# Nanobody design against ribonuclease P protein component

The target was the ribonuclease P protein component from unclassified Anaerolineae.

Target sequence: MERRHRLTCSRQFQEVRRRGRSWSHPLLVLLALGNSLPYSRFGFLVGKRIGKAVMRNRVKRWMREAMRSRLADVFPGWDVVLIARAPIVRADLSNIKQALDSLLRQAGLMPEMPKTPHVTK

Starting nanobody, numbered sequentially along the chain: QVQLQESGGGLVAAGGSLRLSCAASGNTSSINNMGWYRQAPGKERELVASIMRDGTTFYADSVKGRFTISRDNAKNTVYLAMASLKPEDTAVYYCAAEPNYYSGYSPDDDDANMYWGQGTQVTVSS

The predicted pose of the binder on its target:
């Protein structure tokens, strides 16, 4: 994920958490706040409740992977924070991707239909 | 406020089946997620299955293929059909519901942002 697409400092995270709107799935919460940039930025929070450092790093890596696979489909102009919820420790990457798709659509950050070429469902 | 009432728990032999029901009442138009959590003695509460308003489901690996969650939006009721029950499925099962979105979400207060039922005991004898 390119550096420009990363939320990098505590202030940016705090702004989204304080002012953003949230959408929930059993595995993840998505927070979003409009920005004035021609691109969207993403941050990932995995709290101590998720587990030890090895587990938290694994979960964070999967959340980043899931978001990377959707980056082209997300509308510009949003600061987005994903927060892991406790059930995520028993999920796989496929579960996390499905959760992310649902949240992005509910939040209006992704088109209802993929913009990939002429694919039938 | 939303109130959740579970029913359908009980004692069953291994290999048996049960169907849990959870009826929601009150201000139910704001509810998006509904689902079932369970807590066995000495263990943390864990997600079993969930269903969103749009029909999207999630199942824990330990119950996949054996449990089916469904939702009757007209009755504001969620069901958990449990088949091929094992002794390790023994737990108190809690219905849970979650609003479509929140203001001011905090990960430290995750359970406090949800509505919970009182729980129903499921006991699977070996």
């Amino acid at each position: 994920m390119e550096r420009r697409h990363r939320l990098t400092c505590s202030r940016q995270f705090q702004e989204v958490r304080r002012r953003g709107r949230s959408w929930s799935h059993p595995l993840l919460v998505l927070l979003a706040l409009g920005n004035s940039l021609p691109y969207s930025r993403f941050g990932f929070l995995v709290g101590k409740r998720i587990g030890k450092a090895v587990m938290r790093n694994r979960v964070k890596r999967w959340m980043r992977e899931a978001m990377r696979s959707r980056l082209a489909d997300v509308f510009p102009g949003w600061d987005v924070v994903l927060i892991a919820r406790a059930p995520i420790v028993r999920a796989d990457l496929s579960n996390i991707k499905q959760a992310l798709d649902s949240l992005l659509r509910q939040a209006g950050l992704m088109p209802e239909m993929p913009k990939t070429p002429h694919v039938t469902k | 406020q939303v109130q959740l009432q579970e029913s359908g728990g009980g004692l069953v032999a291994a290999g048996g089946s049960l169907r849990l029901s959870c009826a929601a009442s009150g201000n139910t138009s704001s509810i998006n997620n509904m689902g079932w959590y369970r807590q066995a003695p000495g263990k943390e509460r864990e997600l079993v299955a969930s269903i969103m308003r749009d029909g999207t489901t999630f199942y824990a690996d330990s119950v996949k293929g054996r449990f089916t969650i469904s939702r009757d939006n007209a009755k504001n009721t969620v069901y958990l059909a449990m088949a091929s029950l094992k002794p390790e499925d023994t737990a108190v099962y809690y219905c849970a519901a979650e609003p479509n979105y929140y203001s001011g979400y905090s990960p430290d207060d995750d359970d406090a942002n949800m509505y919970w039922g009182q729980g129903t005991q499921v006991t699977v004898s070996s």

All structures here were modelled, and every statement about binding is a prediction drawn from them, not a measurement.

## 1. G104->I

G104->I in CDR3 was assessed, and the binder was predicted to perform about like the starting design. Glycine had made no consistent contact, and isoleucine only grazed target R17, while binder E98 stopped packing against target S24. The added hydrophobic group apparently found little to bury. The starting design remained the current lead.

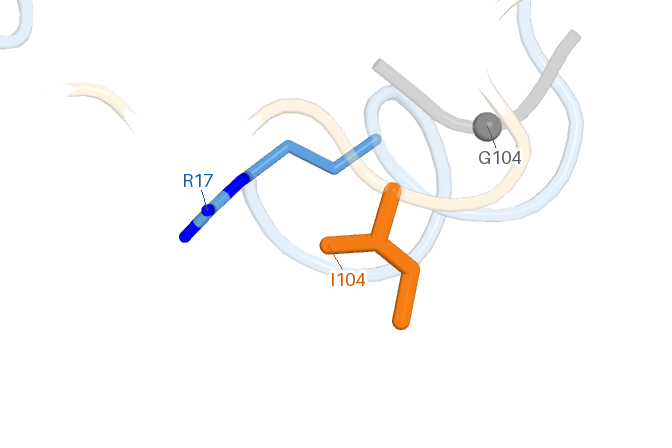
G104->I beside target R17, with the old residue in gray, the new side chain in orange and the target in blue. Dashes in these pictures mark polar contacts in a single prediction; the description keeps to bonds found in a majority of the models.

## 2. Y101->R + P107->D

When Y101->R + P107->D was introduced into CDR3, predicted binding held roughly steady. Arginine at 101 brushed target R21 and S22, as tyrosine had. Aspartate at 107 kept proline's packing against target I83 and added a salt bridge with target R17 and a backbone hydrogen bond to target R49. These contacts brought no net gain for the pair, and neither change was kept.

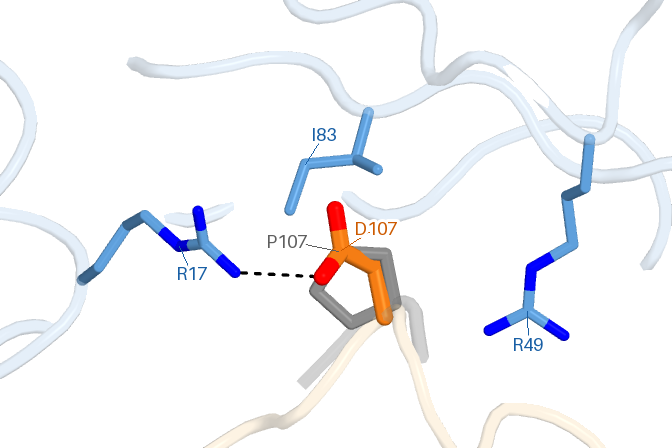
P107->D with target R17, R49 and I83.

## 3. Y105->E

Predicted binding after Y105->E in CDR3 was far weaker. The tyrosine had rested on target V29 and I83, and with glutamate the binder could not be placed reliably. A likely reason is that this hydrophobic patch suits an aromatic ring, whereas a carboxylate is costly to remove from water. Tyrosine was retained.

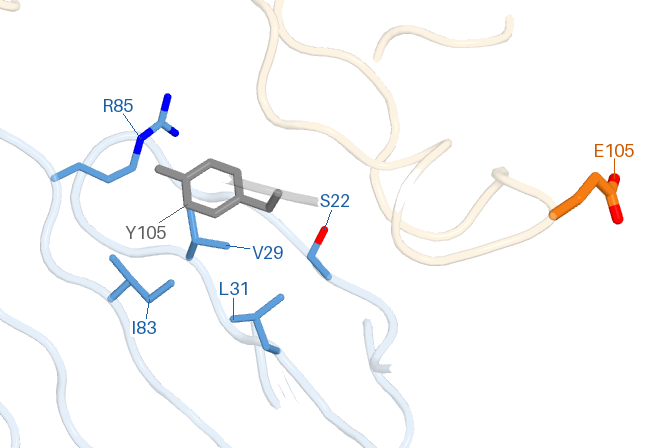
Y105->E laid onto the earlier design's pose, with target S22, V29, L31, I83 and R85.

## 4. Y102->I

With Y102->I in CDR3, the binder was predicted to outperform the current lead. The backbone of binder Y102 had hydrogen-bonded to target S22, whereas isoleucine only skimmed target R17, R18 and S22. Binder N32 and the backbone of binder P99 now bonded to that serine, and N32 also packed against target W23. The salt bridge from binder E46 to target R90 was lost, as was the packing of binder S50 against target P26.

The benefit probably came from the loops settling differently, since isoleucine itself touched so little. This variant became the current lead.

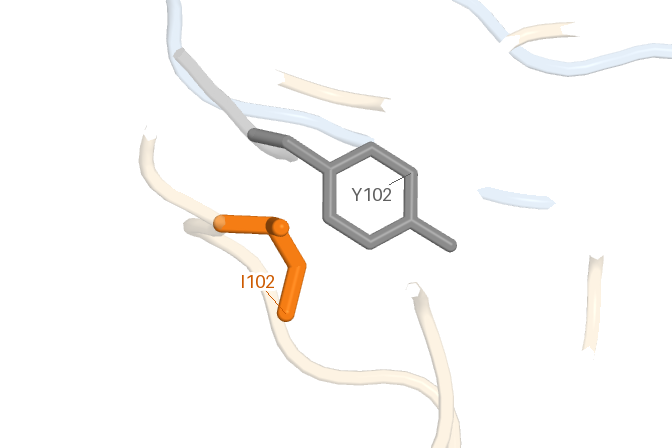
Y102->I, with the old binder laid onto the new pose and no target residue close enough to draw.

## 5. Y105->D + P107->D

When Y105->D + P107->D was introduced into CDR3, predicted binding declined sharply, and no dependable pose emerged. In the current lead, binder Y105 covered target V29, L31 and I83, with its backbone bonded to target R17. Binder P107 lay against target R17 and I83, with its backbone bonded to target R49.

The changes were not separated, but the result was consistent with variant 3 in suggesting that this hydrophobic surface tolerates the loss of the ring poorly. Both were discarded.

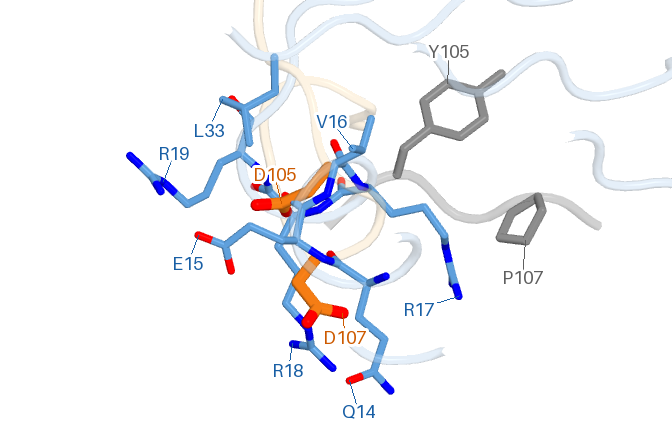
Y105->D + P107->D laid onto the earlier design's pose, with target Q14 through R19 and L33.

## 6. D54->K + N100->S

Binding after D54->K in CDR2 + N100->S in CDR3 was predicted to be far weaker. Binder D54 had lightly touched target S102, Q106 and H118, while lysine made no lasting contact. Serine at 100 still bonded to target S22 through its backbone. Binder L47 gained packing against target P87, but binder N32 left target W23, and binder P99 and Y105 lost backbone bonds to target S22 and R17, respectively.

Reversing a negative charge near an arginine-rich target may have hurt, though neither change was tested alone. The pair was dropped.

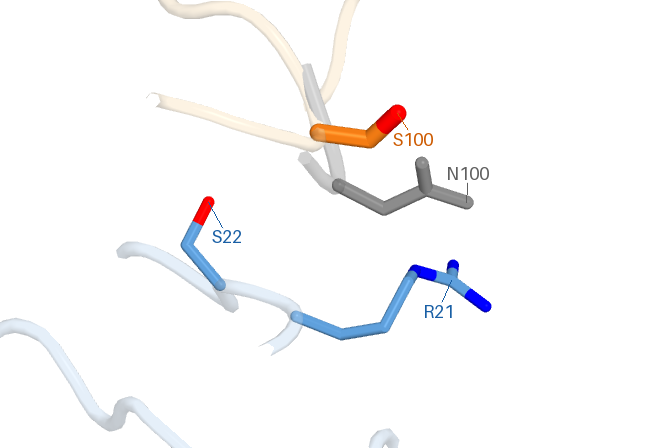
N100->S with target R21 and S22.

## 7. N32->F

N32->F in CDR1 was assessed, and the binder was predicted to fall far short of the current lead. Asparagine had hydrogen-bonded to the backbone of target S22 and lain against target W23. The variant had no trustworthy pose, plausibly because a phenyl ring needs more room and cannot make that bond. Asparagine stayed.

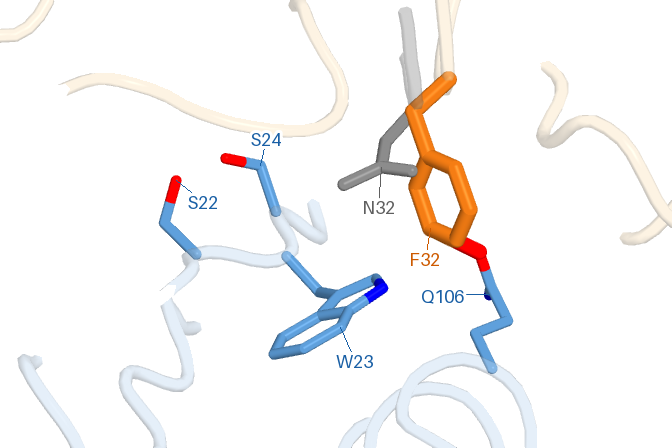
N32->F with target S22, W23, S24 and Q106.

## 8. P99->V

When P99->V was introduced into CDR3, predicted binding improved. Proline's backbone had bonded to target S22, whereas valine had no persistent contact, and the pose shifted. Binder N32 moved from target S22 and W23 to hydrogen-bond with the backbone and side chain of target S24. Binder S50 regained its packing against target P26, while binder F58 lost contact with that residue.

Removing proline's backbone constraint may have allowed a better fit. The change was carried forward alongside Y102->I.

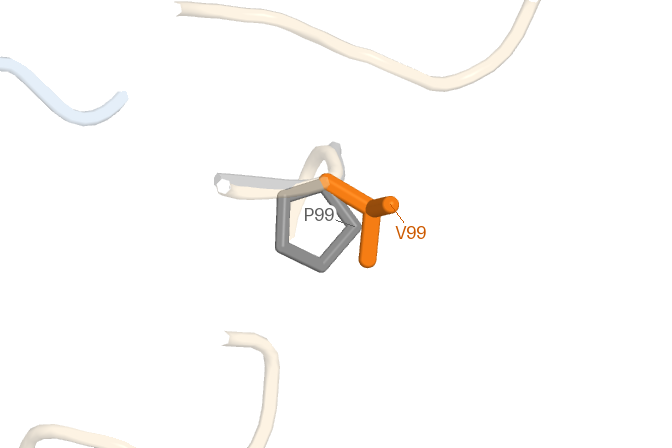
P99->V, with the old binder laid onto the new pose and no target residue near enough to show.

## 9. N32->Y + S103->V

Predicted binding after N32->Y in CDR1 + S103->V in CDR3 was far weaker, and the variant could not be positioned with confidence. Binder N32 had been hydrogen-bonded to target S24, while binder S103 only grazed target G20. As in variant 7, a ring at 32 may have been too bulky, although the valine could also have contributed. Neither change was kept.

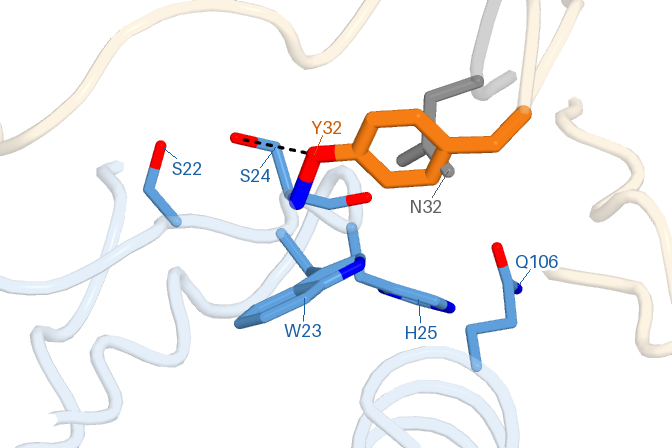
N32->Y with target S22, W23, S24, H25 and Q106.

## 10. N33->S

With N33->S in CDR1, the binder was predicted to underperform the current lead. Asparagine had bonded to the backbone of target S24 and packed against target P26. Serine scarcely reached P26 and was probably too short for either role. Binder N32 traded its bond to the target S24 side chain for one to target Q106, and binder S50 came away from target P26. The change was dropped.

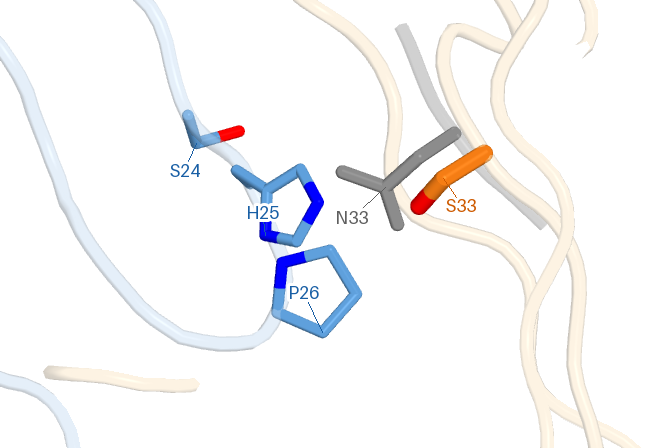
N33->S with target S24, H25 and P26.

## 11. N33->Q

When N33->Q was introduced at the same CDR1 position, predicted binding declined steeply. Glutamine still lay against target P26 but lacked the bond to the target S24 backbone. Binder S50 again left target P26, while binder E46 regained its salt bridge with target R90. Since both a shorter and a longer polar side chain fared worse, asparagine's size and shape seemed to matter, and it was retained.

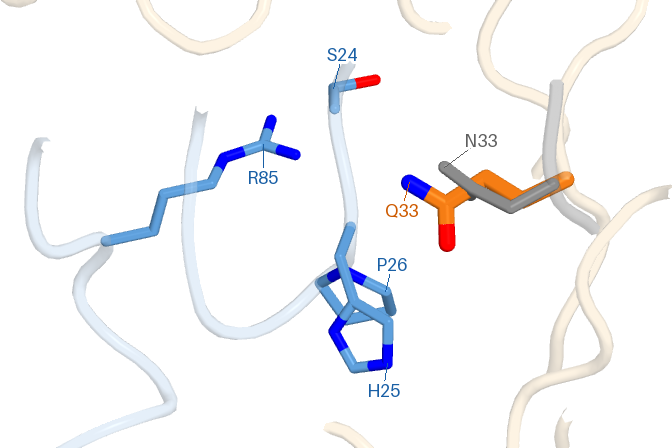
N33->Q with target S24, H25, P26 and R85.

## 12. S50->T + E98->A

Binding after S50->T in CDR2 + E98->A in CDR3 was predicted to be far weaker. Threonine packed against target P26 as serine had, but alanine gave up glutamate's salt bridge with target R85 and hydrogen bond to target S24. Binder N32 also lost a bond to target S24, binder T56 left target S102, and binder F58 gained contact with target H25.

Losing the carboxylate is a plausible cause, though the pairing left that unproven. The current lead was unchanged.

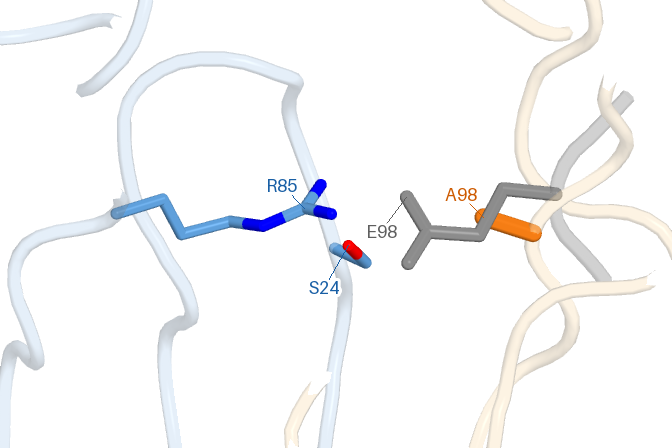
E98->A with target S24 and R85.

## 13. Y101->R

Y101->R in CDR3 was assessed alone, and the binder was predicted to perform about like the current lead. Tyrosine had rested on target S24. Arginine hydrogen-bonded to that residue and packed against target S22, but brought its positive charge close to target R85. Binder N32 and E98 lost their bonds to the target S24 side chain, and binder P107 exchanged packing against target I83 for a backbone bond to target R49. Gains and losses seemed to cancel, and tyrosine stayed.

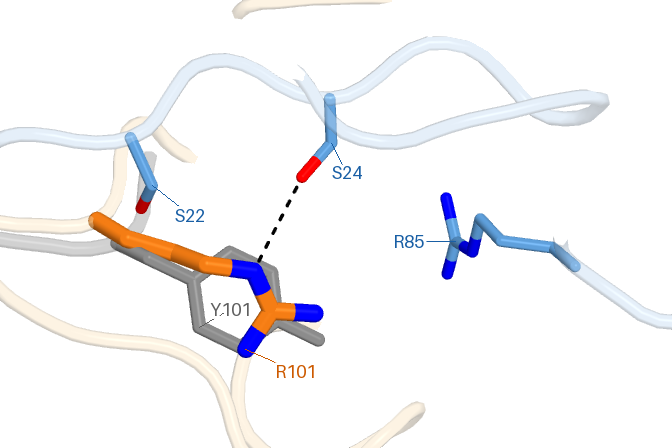
Y101->R with target S22, S24 and R85.

## 14. I102->V

When I102->V was introduced into CDR3, predicted binding held about steady. Neither residue kept contact with the target, which probably explains why trimming a methyl group mattered little. The salt bridge from binder E46 to target R90 returned without evident benefit. Isoleucine was retained.

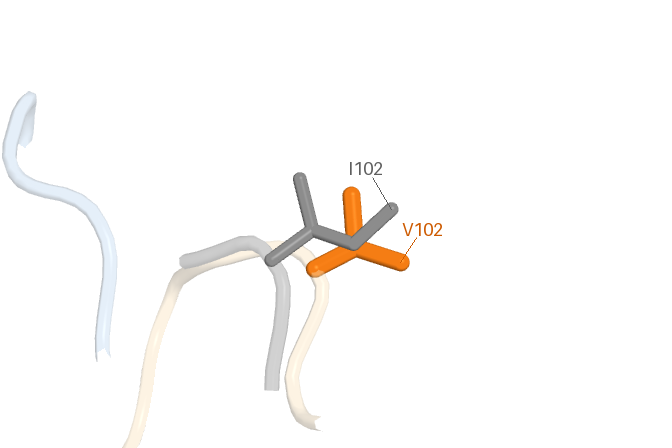
I102->V, with no target residue close enough to draw.

## 15. N100->D + S106->D

Predicted binding after N100->D + S106->D in CDR3 was stronger. Neither position made consistent target contact before or after. Binder Y101 gained packing against target S22, and the backbone of binder Y105 bonded to the same serine. Binder N33 lost its bond to the target S24 backbone, and binder S50 left target P26.

These contacts did not clearly explain the gain. Longer-range attraction to the positively charged target is one possibility, and neither aspartate could be credited alone. Both were carried forward.

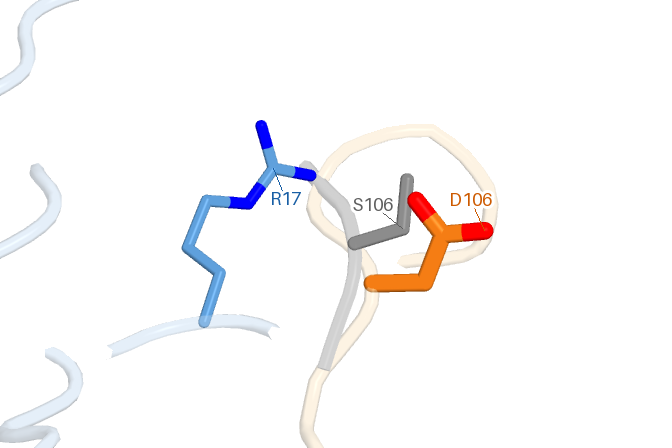
S106->D with target R17.

## 16. E98->G + I102->E

With E98->G + I102->E in CDR3, the binder was predicted to underperform the current lead. Glycine lost the salt bridge with target R85 and the hydrogen bond to target S24, while the new glutamate paired with target R21. Binder N32 lost a bond to target S24, and binder T56 left target S102. Meanwhile, binder N33 regained its bond to the target S24 backbone, binder L47 and S50 packed against target P26, and binder D61 no longer sat near the like-charged target D92.

The gains apparently did not make up for the contacts of binder E98, and the pair was discarded.

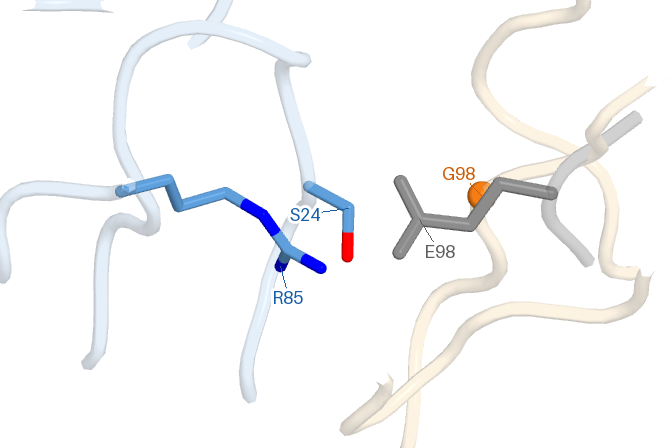
E98->G with target S24 and R85.

## Final design

The best design was variant 15, which carried P99->V + N100->D + Y102->I + S106->D. It was predicted to bind far better than the starting nanobody, and its interface was modelled with confidence.

Final sequence: QVQLQESGGGLVAAGGSLRLSCAASGNTSSINNMGWYRQAPGKERELVASIMRDGTTFYADSVKGRFTISRDNAKNTVYLAMASLKPEDTAVYYCAAEVDYISGYDPDDDDANMYWGQGTQVTVSS

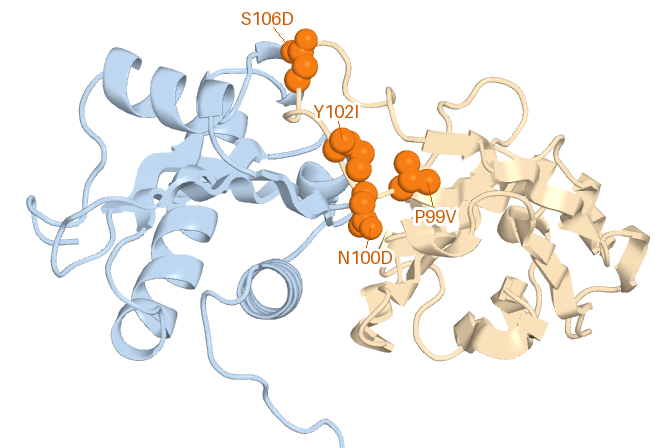
The whole final complex, with the target in pale blue, the binder in pale orange and side chains that differ from the start as orange spheres.

## What this target wants from a binder

The predictions favored tyrosine at binder position 105 over the hydrophobic target residues V29 and I83, and glutamate at binder position 98 to engage target R85 and S24. They also favored compact asparagines at binder positions 32 and 33, beside target S24 and P26.

Other contacts in the final model were not tested individually. Binder E46, D54 and D110 formed salt bridges with target R90, R105 and R85, respectively. Binder L47, M52, F58 and P107 packed against target P87, H25, L27 and R17, in that order.

The predicted gains came from CDR3 positions that ended up with little direct contact: valine at 99, isoleucine or valine at 102, and aspartates together at 100 and 106. Binder position 101 accepted tyrosine or arginine, and 104 accepted glycine or isoleucine.

The predictions disfavored an acidic residue at binder position 105, an aromatic ring at 32, and serine or glutamine at 33. Paired changes also argued, less directly, against removing the carboxylate at 98 or placing lysine at 54. Negative charge appeared to suit this basic target, provided the binder kept its aromatic cover over the hydrophobic patch.